Nanobody replacements against an HMA domain-containing protein

The target was an HMA domain-containing protein from Eubacteriales: MVIGEITLDIDEENKISLQQILGQLEGILQYQLKHRDVIVFYDSQRISYDQILETALQANYHISRFYVTEEEC

Starting nanobody, numbered sequentially rather than by an antibody scheme: QVQLQESGGGLVQPGGSLRLSCAASGFISSLTWEYWVRQAPEKGLEWVSTINLDGSRKYYKDSVKGRFTVSRDNAKNTLYLQMNSLKPEDAAQYYCARIRQVSRHEYEIDYRGQGTQVTVSS

Predicted structure:
Amino acid sequence: MVIGEITLDIDEENKISLQQILGQLEGILQYQLKHRDVIVFYDSQRISYDQILETALQANYHISRFYVTEEEC
Amino acid sequence: QVQLQESGGGLVQPGGSLRLSCAASGFISSLTWEYWVRQAPEKGLEWVSTINLDGSRKYYKDSVKGRFTVSRDNAKNTLYLQMNSLKPEDAAQYYCARIRQVSRHEYEIDYRGQGTQVTVSS
Repeated sequence: MVIGEITLDIDEENKISLQQILGQLEGILQYQLKHRDVIVFYDSQRISYDQILETALQANYHISRFYVTEEEC
Repeated sequence: QVQLQESGGGLVQPGGSLRLSCAASGFISSLTWEYWVRQAPEKGLEWVSTINLDGSRKYYKDSVKGRFTVSRDNAKNTLYLQMNSLKPEDAAQYYCARIRQVSRHEYEIDYRGQGTQVTVSS
């Protein structure tokens, strides 16, 4: 399993709704909220970071920057 | 710095068509995703459409599916939005944004266009 981590720098305050939206996607492992950052851990064999990003954009979250790493387990 | 310049807006009647363009100036070498957003008066930014660099994946807000088509001409470094069957609710200032890979793990999103106004009179 290759575990991905995407960190989203999001300007909006309602990040709990984003957790609910992302949690409906297949392949999401964990969601963390730290300060302004939303951190999402995912199974990169089931979902890609660009699908996570697109889902957040579709929900009208304004993302200024993001980081992506993927590591084998 | 990347500068984005939107154009192609105007006044149309309901059912009309417009094609928006987003041209980049400056040096853009690592684009991955581009998208259109819009803002009506006294409202927040609303996502409209997204396209990846090679055009193989395109996404649309449900209310514009079948009416809007996003495309890209990579030789011209230009993003397009073809808008057909325009409705009064599509009236807004339209902006483009571009995702740029700045390092192996880091991406930035450029939002620095002035926008282009779409007005739909009834």

Every structure and outcome here was computed, and nothing was measured in a lab.

1. H105W/Y107M reduced predicted binding relative to the starting design, which served as the reference. Both positions lay in the binder's CDR3, alongside a target strand. His105 hydrogen-bonded to the backbone of target Val68 and rested against Thr69, while Tyr107 paired its backbone with target Phe66 and packed against Phe66 and Val68. The variant could not be placed reliably on the target, so its new contacts were unknown, and neither replacement could be blamed individually.

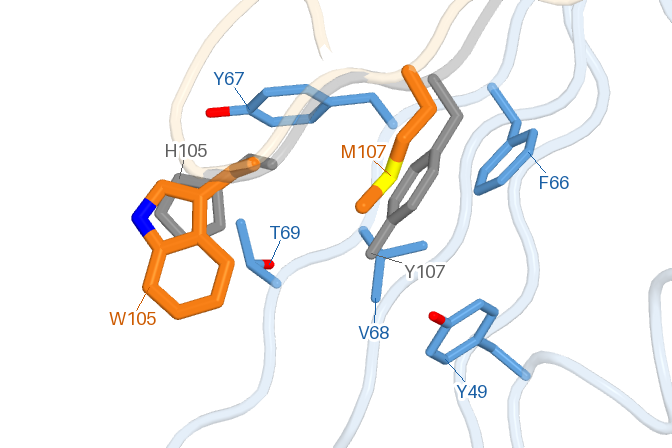
H105W/Y107M near target Phe66, Tyr67, Val68 and Thr69, with old side chains in gray, new ones in orange and target residues in blue. Only one of the repeated predictions is pictured each time, with dashes for its possible hydrogen bonds; the text follows the consensus of the predictions, so the two can differ.

2. W33G/Y107M was also expected to hurt. In the reference, Trp33 of CDR1 lay against target Asp50. Glycine removed that side chain altogether, while methionine took away the Tyr107 ring beside target Phe66 and Val68. No dependable binding arrangement emerged, and either loss of aromatic surface could have contributed.

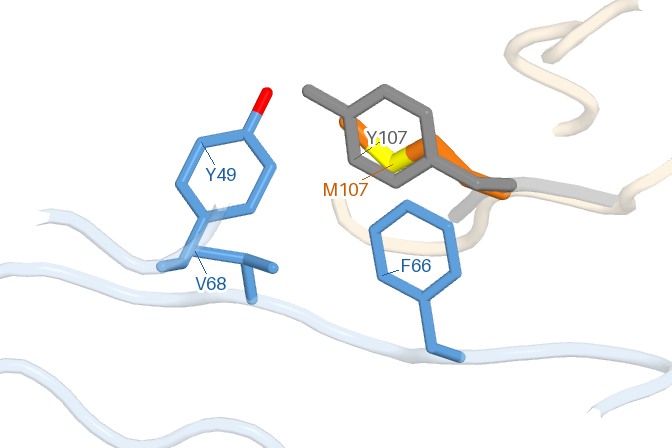
Y107M with target Tyr49, Phe66 and Val68.

3. H105S left predicted binding essentially unchanged and was not carried forward. Serine kept the main-chain pairing with target Val68 but gave up histidine's additional hydrogen bond to that residue and its packing on Thr69. Elsewhere, binder Tyr59 gained a hydrogen bond to target Asp50, and binder Tyr111 lost its bond to the backbone of target Ile63. This suggested that the backbone at position 105 mattered more than the imidazole ring.

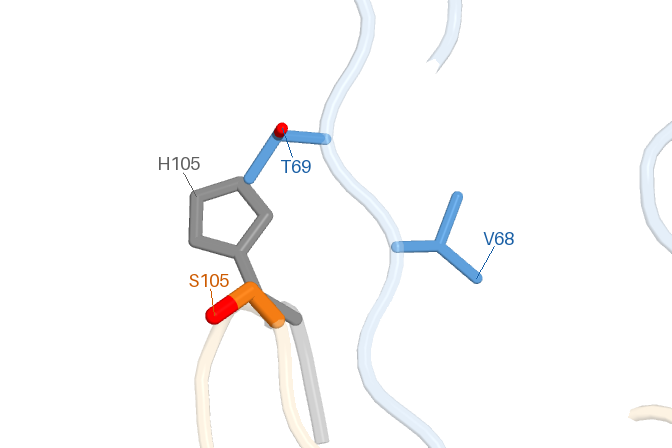
H105S beside target Val68 and Thr69.

4. With E106I, the nanobody was less likely to bind, by the model. Glu106 in CDR3 had packed against target Arg65 and Tyr67, forming a salt bridge with the former and a hydrogen bond with the latter. The variant's position on the target was uncertain. Isoleucine can make neither polar interaction, and its compact, branched side chain may have offered too little packing in exchange.

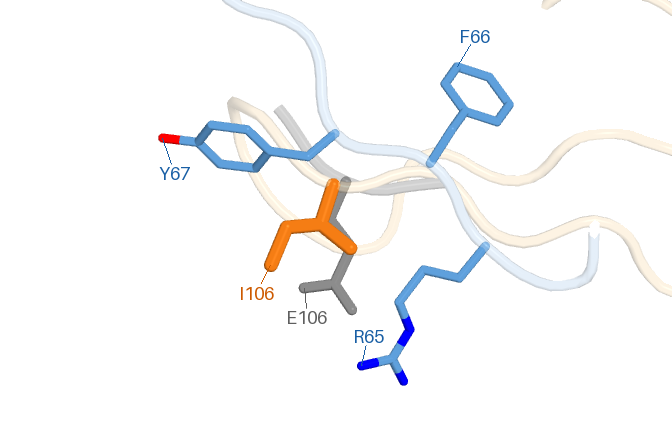
E106I with target Arg65, Phe66 and Tyr67.

5. Predicted binding fell with Y35K/I99L. Tyr35 in CDR1 had contacted target Leu57, and Ile99 in CDR3 had sat against target Leu53 and Phe66. Lysine brought a charge to this hydrophobic patch, while leucine moved the side-chain branch one carbon outward. Either might have disturbed the fit, but there was no trustworthy complex to inspect.

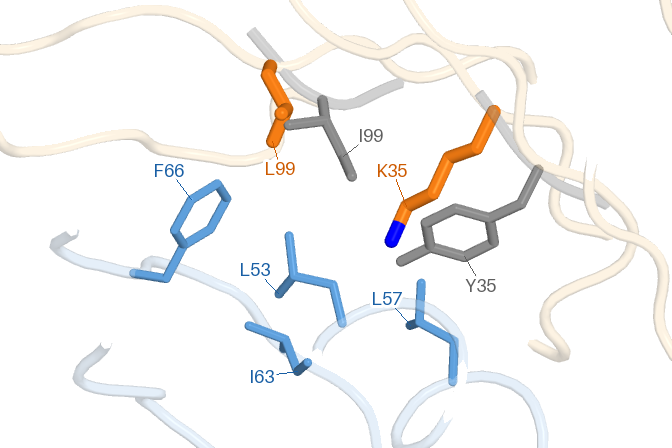
Y35K/I99L among target Leu53, Leu57, Ile63 and Phe66.

6. R57N/H105F reduced predicted binding. Arg57 in CDR2 had formed a salt bridge with target Asp50, which the shorter, neutral asparagine could not reproduce. Phenylalanine likewise lacked the side-chain hydrogen-bonding groups that His105 had presented near target Val68. With both changed at once and no clear placement of the variant, their effects could not be separated.

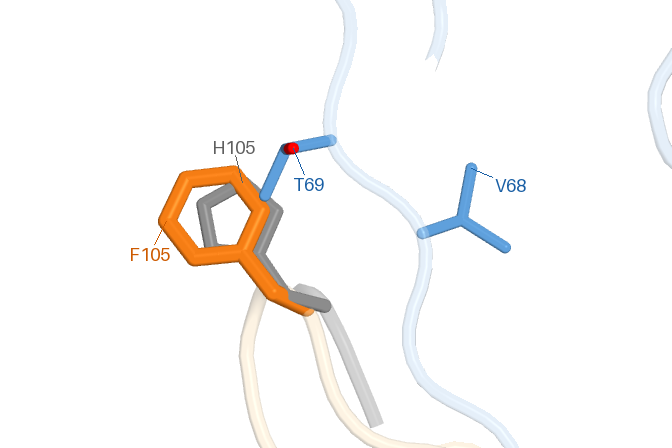
H105F next to target Val68 and Thr69.

7. The model made W33N/Y107L less likely to bind than the reference. Binder Trp33 had packed on target Asp50, and binder Tyr107 on target Phe66 and Val68. Both rings gave way to smaller side chains whose contacts could not be established. Lost packing surface was a plausible cause, at either position or both.

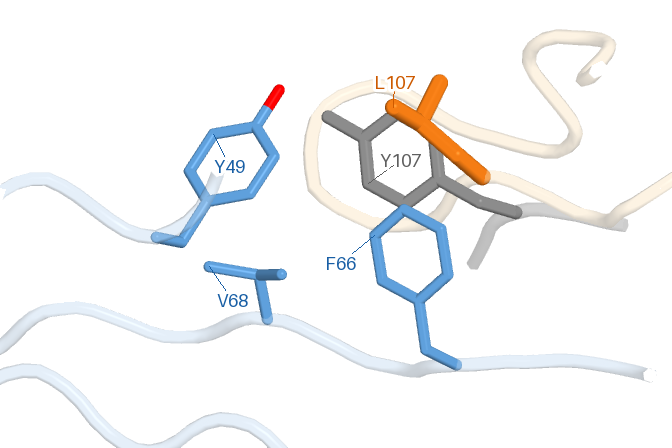
Y107L laid onto the reference pose, with target Tyr49, Phe66 and Val68.

8. Y107M on its own was expected to hurt, and it left the binding geometry unresolved. This isolated a replacement shared by variants 1 and 2, showing that it was enough to lower the prediction, although it did not clear their other replacements. Methionine is hydrophobic but flexible, and it probably substituted poorly for the flat tyrosine ring against target Phe66 and Val68.

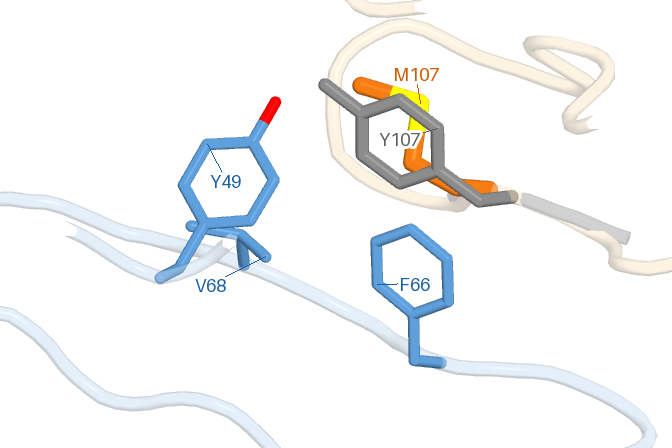
Y107M alongside target Tyr49, Phe66 and Val68.

9. Y107I lowered predicted binding too. Isoleucine generally suits strands, so it might have supported the backbone pairing between binder position 107 and target Phe66, yet no convincing complex was obtained. Hydrophobicity and strand preference apparently did not make up for tyrosine's shape and reach.

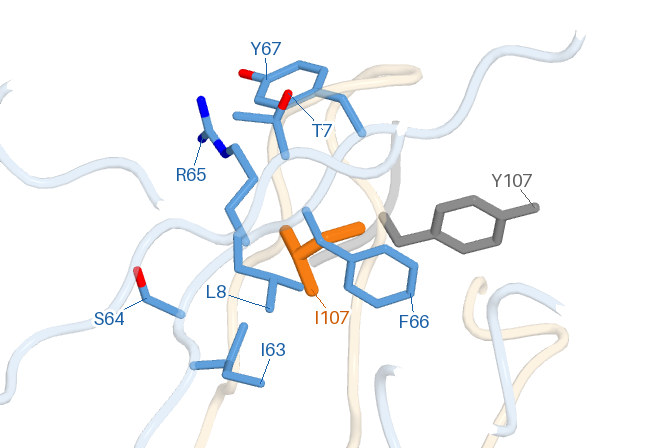
Y107I superimposed on the reference pose, with target residues including Ile63, Ser64, Arg65, Phe66 and Tyr67.

10. E108Y made little difference to predicted binding, so the reference stayed as it was. Glu108 in CDR3 had both packed against target Arg65 and formed a salt bridge with it, whereas tyrosine kept only the packing. The salt bridge from binder Arg57 to target Asp50 also disappeared, as did the packing of binder Glu106 on Arg65. The charge at 108 therefore seemed dispensable, at least when a ring could lie against the arginine instead.

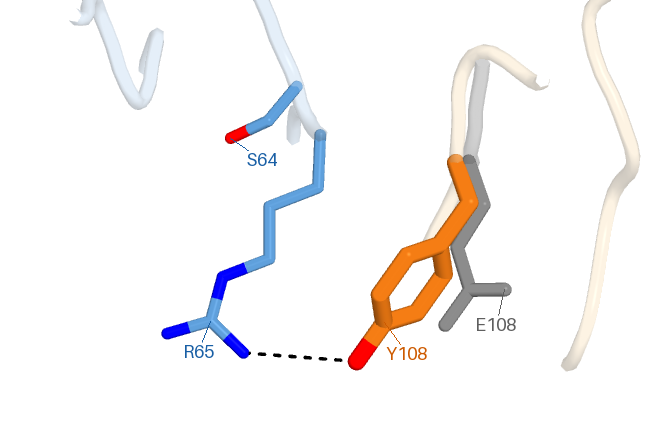
E108Y with target Ser64 and Arg65.

11. Y107V made binding less likely, by the model. Valine is much shorter than tyrosine and presumably could not span target Phe66 and Val68 in the same way, though its contacts were too uncertain to read. Along with methionine and isoleucine, it pointed to a need for more than a generic hydrophobic residue at binder position 107.

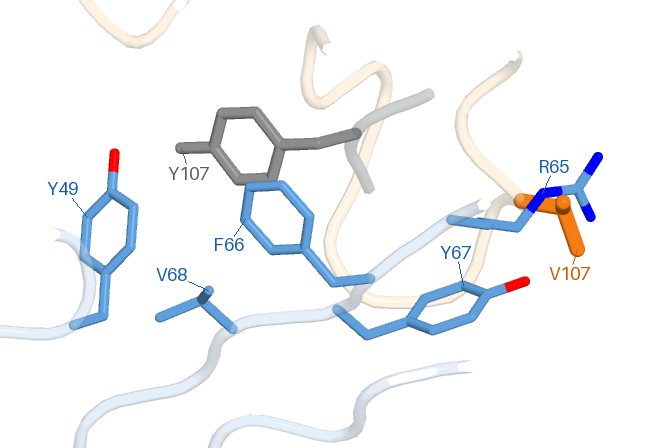
Y107V laid onto the reference pose, near target Tyr49, Phe66, Tyr67 and Val68.

12. For H105W/Y107L, predicted binding was reduced. The original CDR3 residues had paired with the target backbone at Val68 and Phe66, and the variant had no well-defined position along that strand. The result fitted a preference for tyrosine at 107, but neither replacement was tested alone, so the bulky tryptophan could also have played a part.

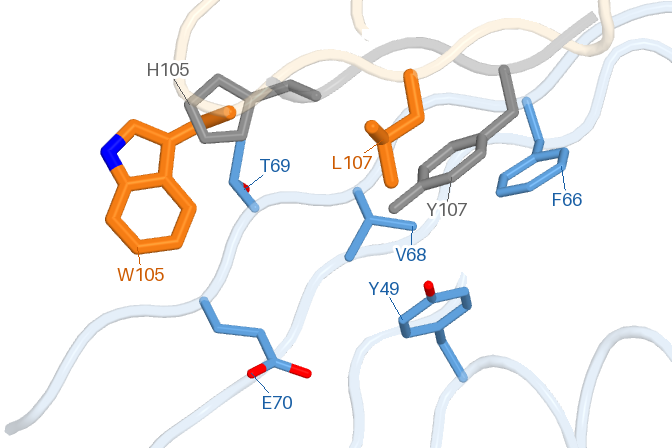
H105W/Y107L with target Tyr49, Phe66, Val68, Thr69 and Glu70.

13. I99L alone was expected to hurt. Binder Ile99 had packed against target Leu53 and Phe66, and with leucine the complex could no longer be modelled with confidence. The two residues have the same size and similar hydrophobicity, so shape was the likely issue. This also meant that variant 5 could not be taken as evidence against Y35K by itself.

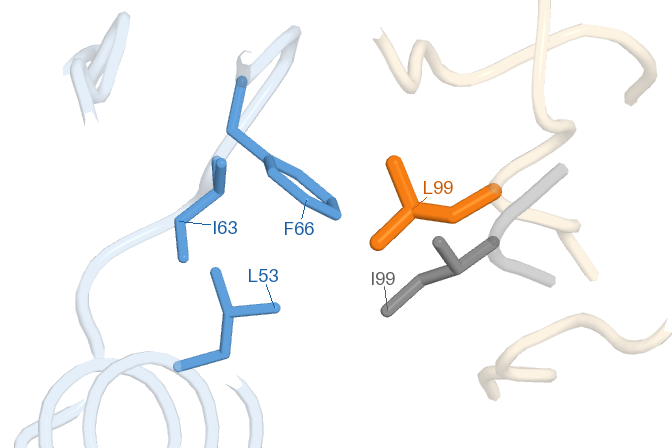
I99L near target Leu53, Ile63 and Phe66.

14. I99V greatly improved predicted binding, and this variant became the reference. Valine kept the contact with target Phe66 but no longer reached Leu53. Binder Trp33 now packed on Leu53 instead, and binder Thr50 gained packing and a hydrogen bond with target Glu54. Valine branches at the beta carbon, as isoleucine does, but is one carbon smaller. A reasonable inference was that keeping this branch while trimming the bulk let neighbouring residues settle against the target helix.

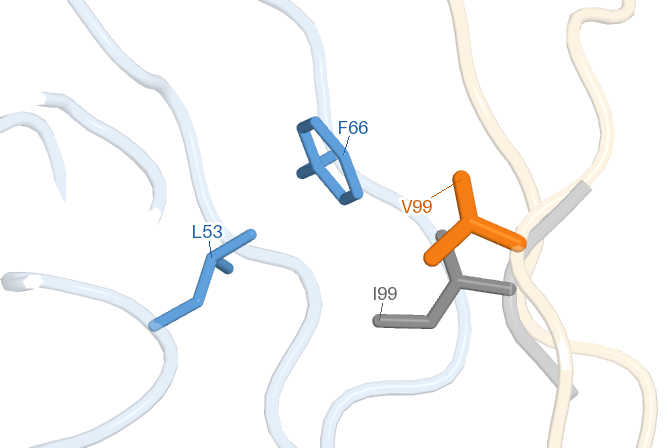
I99V with target Leu53 and Phe66.

15. Y35F/V99N, made on the new reference, sharply reduced predicted binding. Binder Tyr35 had rested on target Leu57 and binder Val99 on target Phe66, and no reliable contacts could be assigned to their successors. Phenylalanine removed only a hydroxyl, whereas asparagine put a polar amide at a hydrophobic contact. Chemistry made V99N the stronger suspect, but the pair did not prove it.

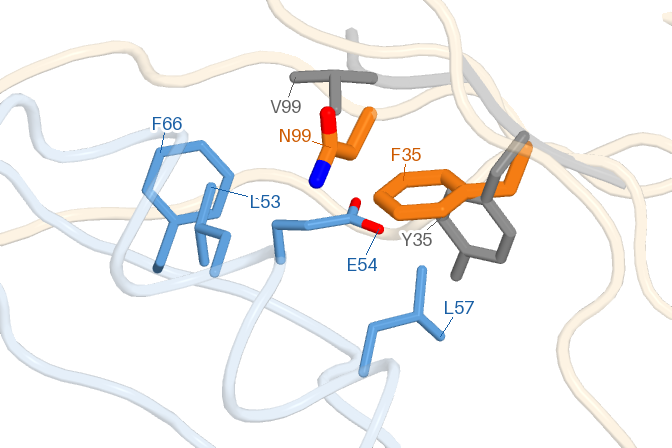
Y35F/V99N overlaid on the reference pose, with target Leu53, Glu54, Leu57 and Phe66.

16. T32F/I109S was far less likely to bind, by the model, and gave no credible arrangement on the target. Thr32 in CDR1 had only grazed target Tyr49, while Ile109 in CDR3 had packed against target Ile63 and paired its backbone with Ser64. Serine could in principle keep that pairing, but it offered little hydrophobic surface. Lost packing at 109, crowding from the new ring at 32, or both may have been responsible.

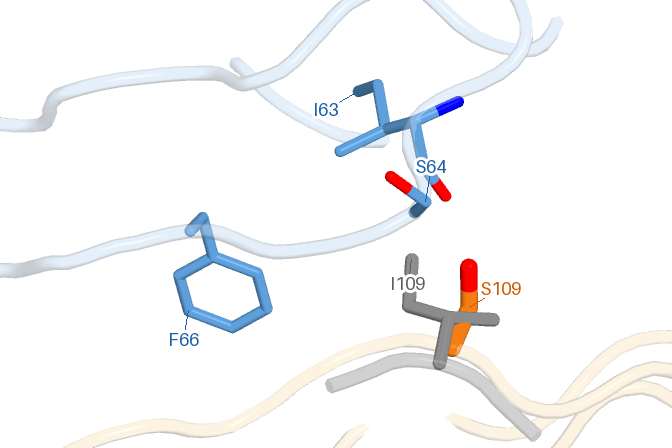
I109S laid onto the reference pose, beside target Ile63, Ser64 and Phe66.

17. Y35W/E106W improved predicted binding, and both replacements were kept alongside I99V. Binder Trp35 packed on target Leu57, as tyrosine had. Binder Trp106 gave up the salt bridge to target Arg65 but still packed against Arg65 and Tyr67, and now reached Phe66 as well. Elsewhere, binder Trp33 traded its contact with target Leu53 for a hydrogen bond to Tyr49, and binder Thr50 lost its contacts with target Glu54. Target Asp50 gained packing from binder Arg57 and a hydrogen bond from binder Tyr59. A broad indole at 106 may have compensated for the lost charge where isoleucine could not, but neither tryptophan could be credited alone.

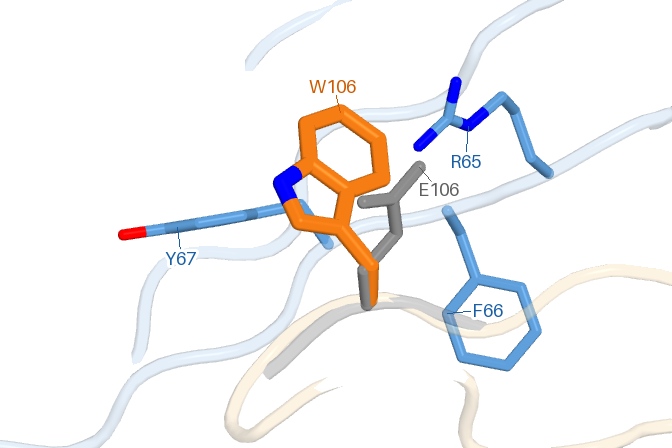
E106W with target Arg65, Phe66 and Tyr67.

The best design overall carried Y35W/I99V/E106W. Its predicted binding was much improved over the start, and its modelled interface was moderately confident.

Final sequence: QVQLQESGGGLVQPGGSLRLSCAASGFISSLTWEWWVRQAPEKGLEWVSTINLDGSRKYYKDSVKGRFTVSRDNAKNTLYLQMNSLKPEDAAQYYCARVRQVSRHWYEIDYRGQGTQVTVSS

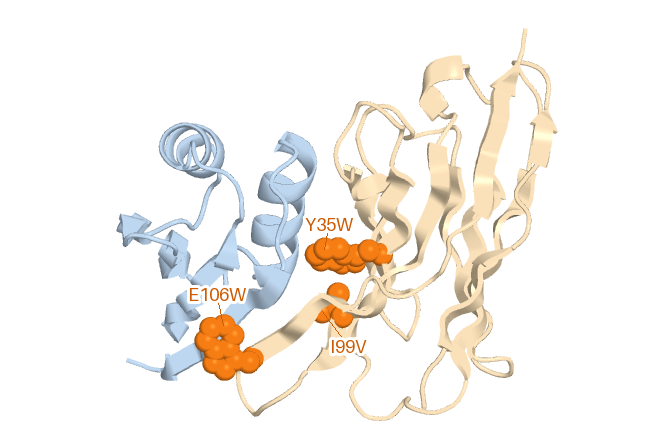
The whole final complex, with the target in pale blue, the binder in pale orange and the side chains that differ from the start as orange spheres.

Taken together, the predictions favored a binder whose CDR3 ran along the target strand, with the backbones of positions 105, 107 and 109 bonded to target Val68, Phe66 and Ser64. The clearest side-chain preferences centred on target Phe66: tyrosine at binder position 107 and a small, beta-branched hydrophobic residue, valine, at 99. Hydrophobic Ile109 also looked worth keeping against target Ile63, although it was only changed as part of a pair.

On the target helix, the favored design set binder Trp35 and framework Trp47 against Leu57, and gathered binder Trp33, Arg57 and Tyr59 around Asp50. Tryptophans at 35 and 106 were favored together, with the latter covering target Arg65, Phe66 and Tyr67. There was some freedom at binder positions 105 and 108, which tolerated serine and tyrosine respectively.

The predictions argued directly against methionine, isoleucine or valine at 107, leucine at 99 and isoleucine at 106. On the weaker evidence of paired replacements, they also discouraged polar residues at 99 or 109.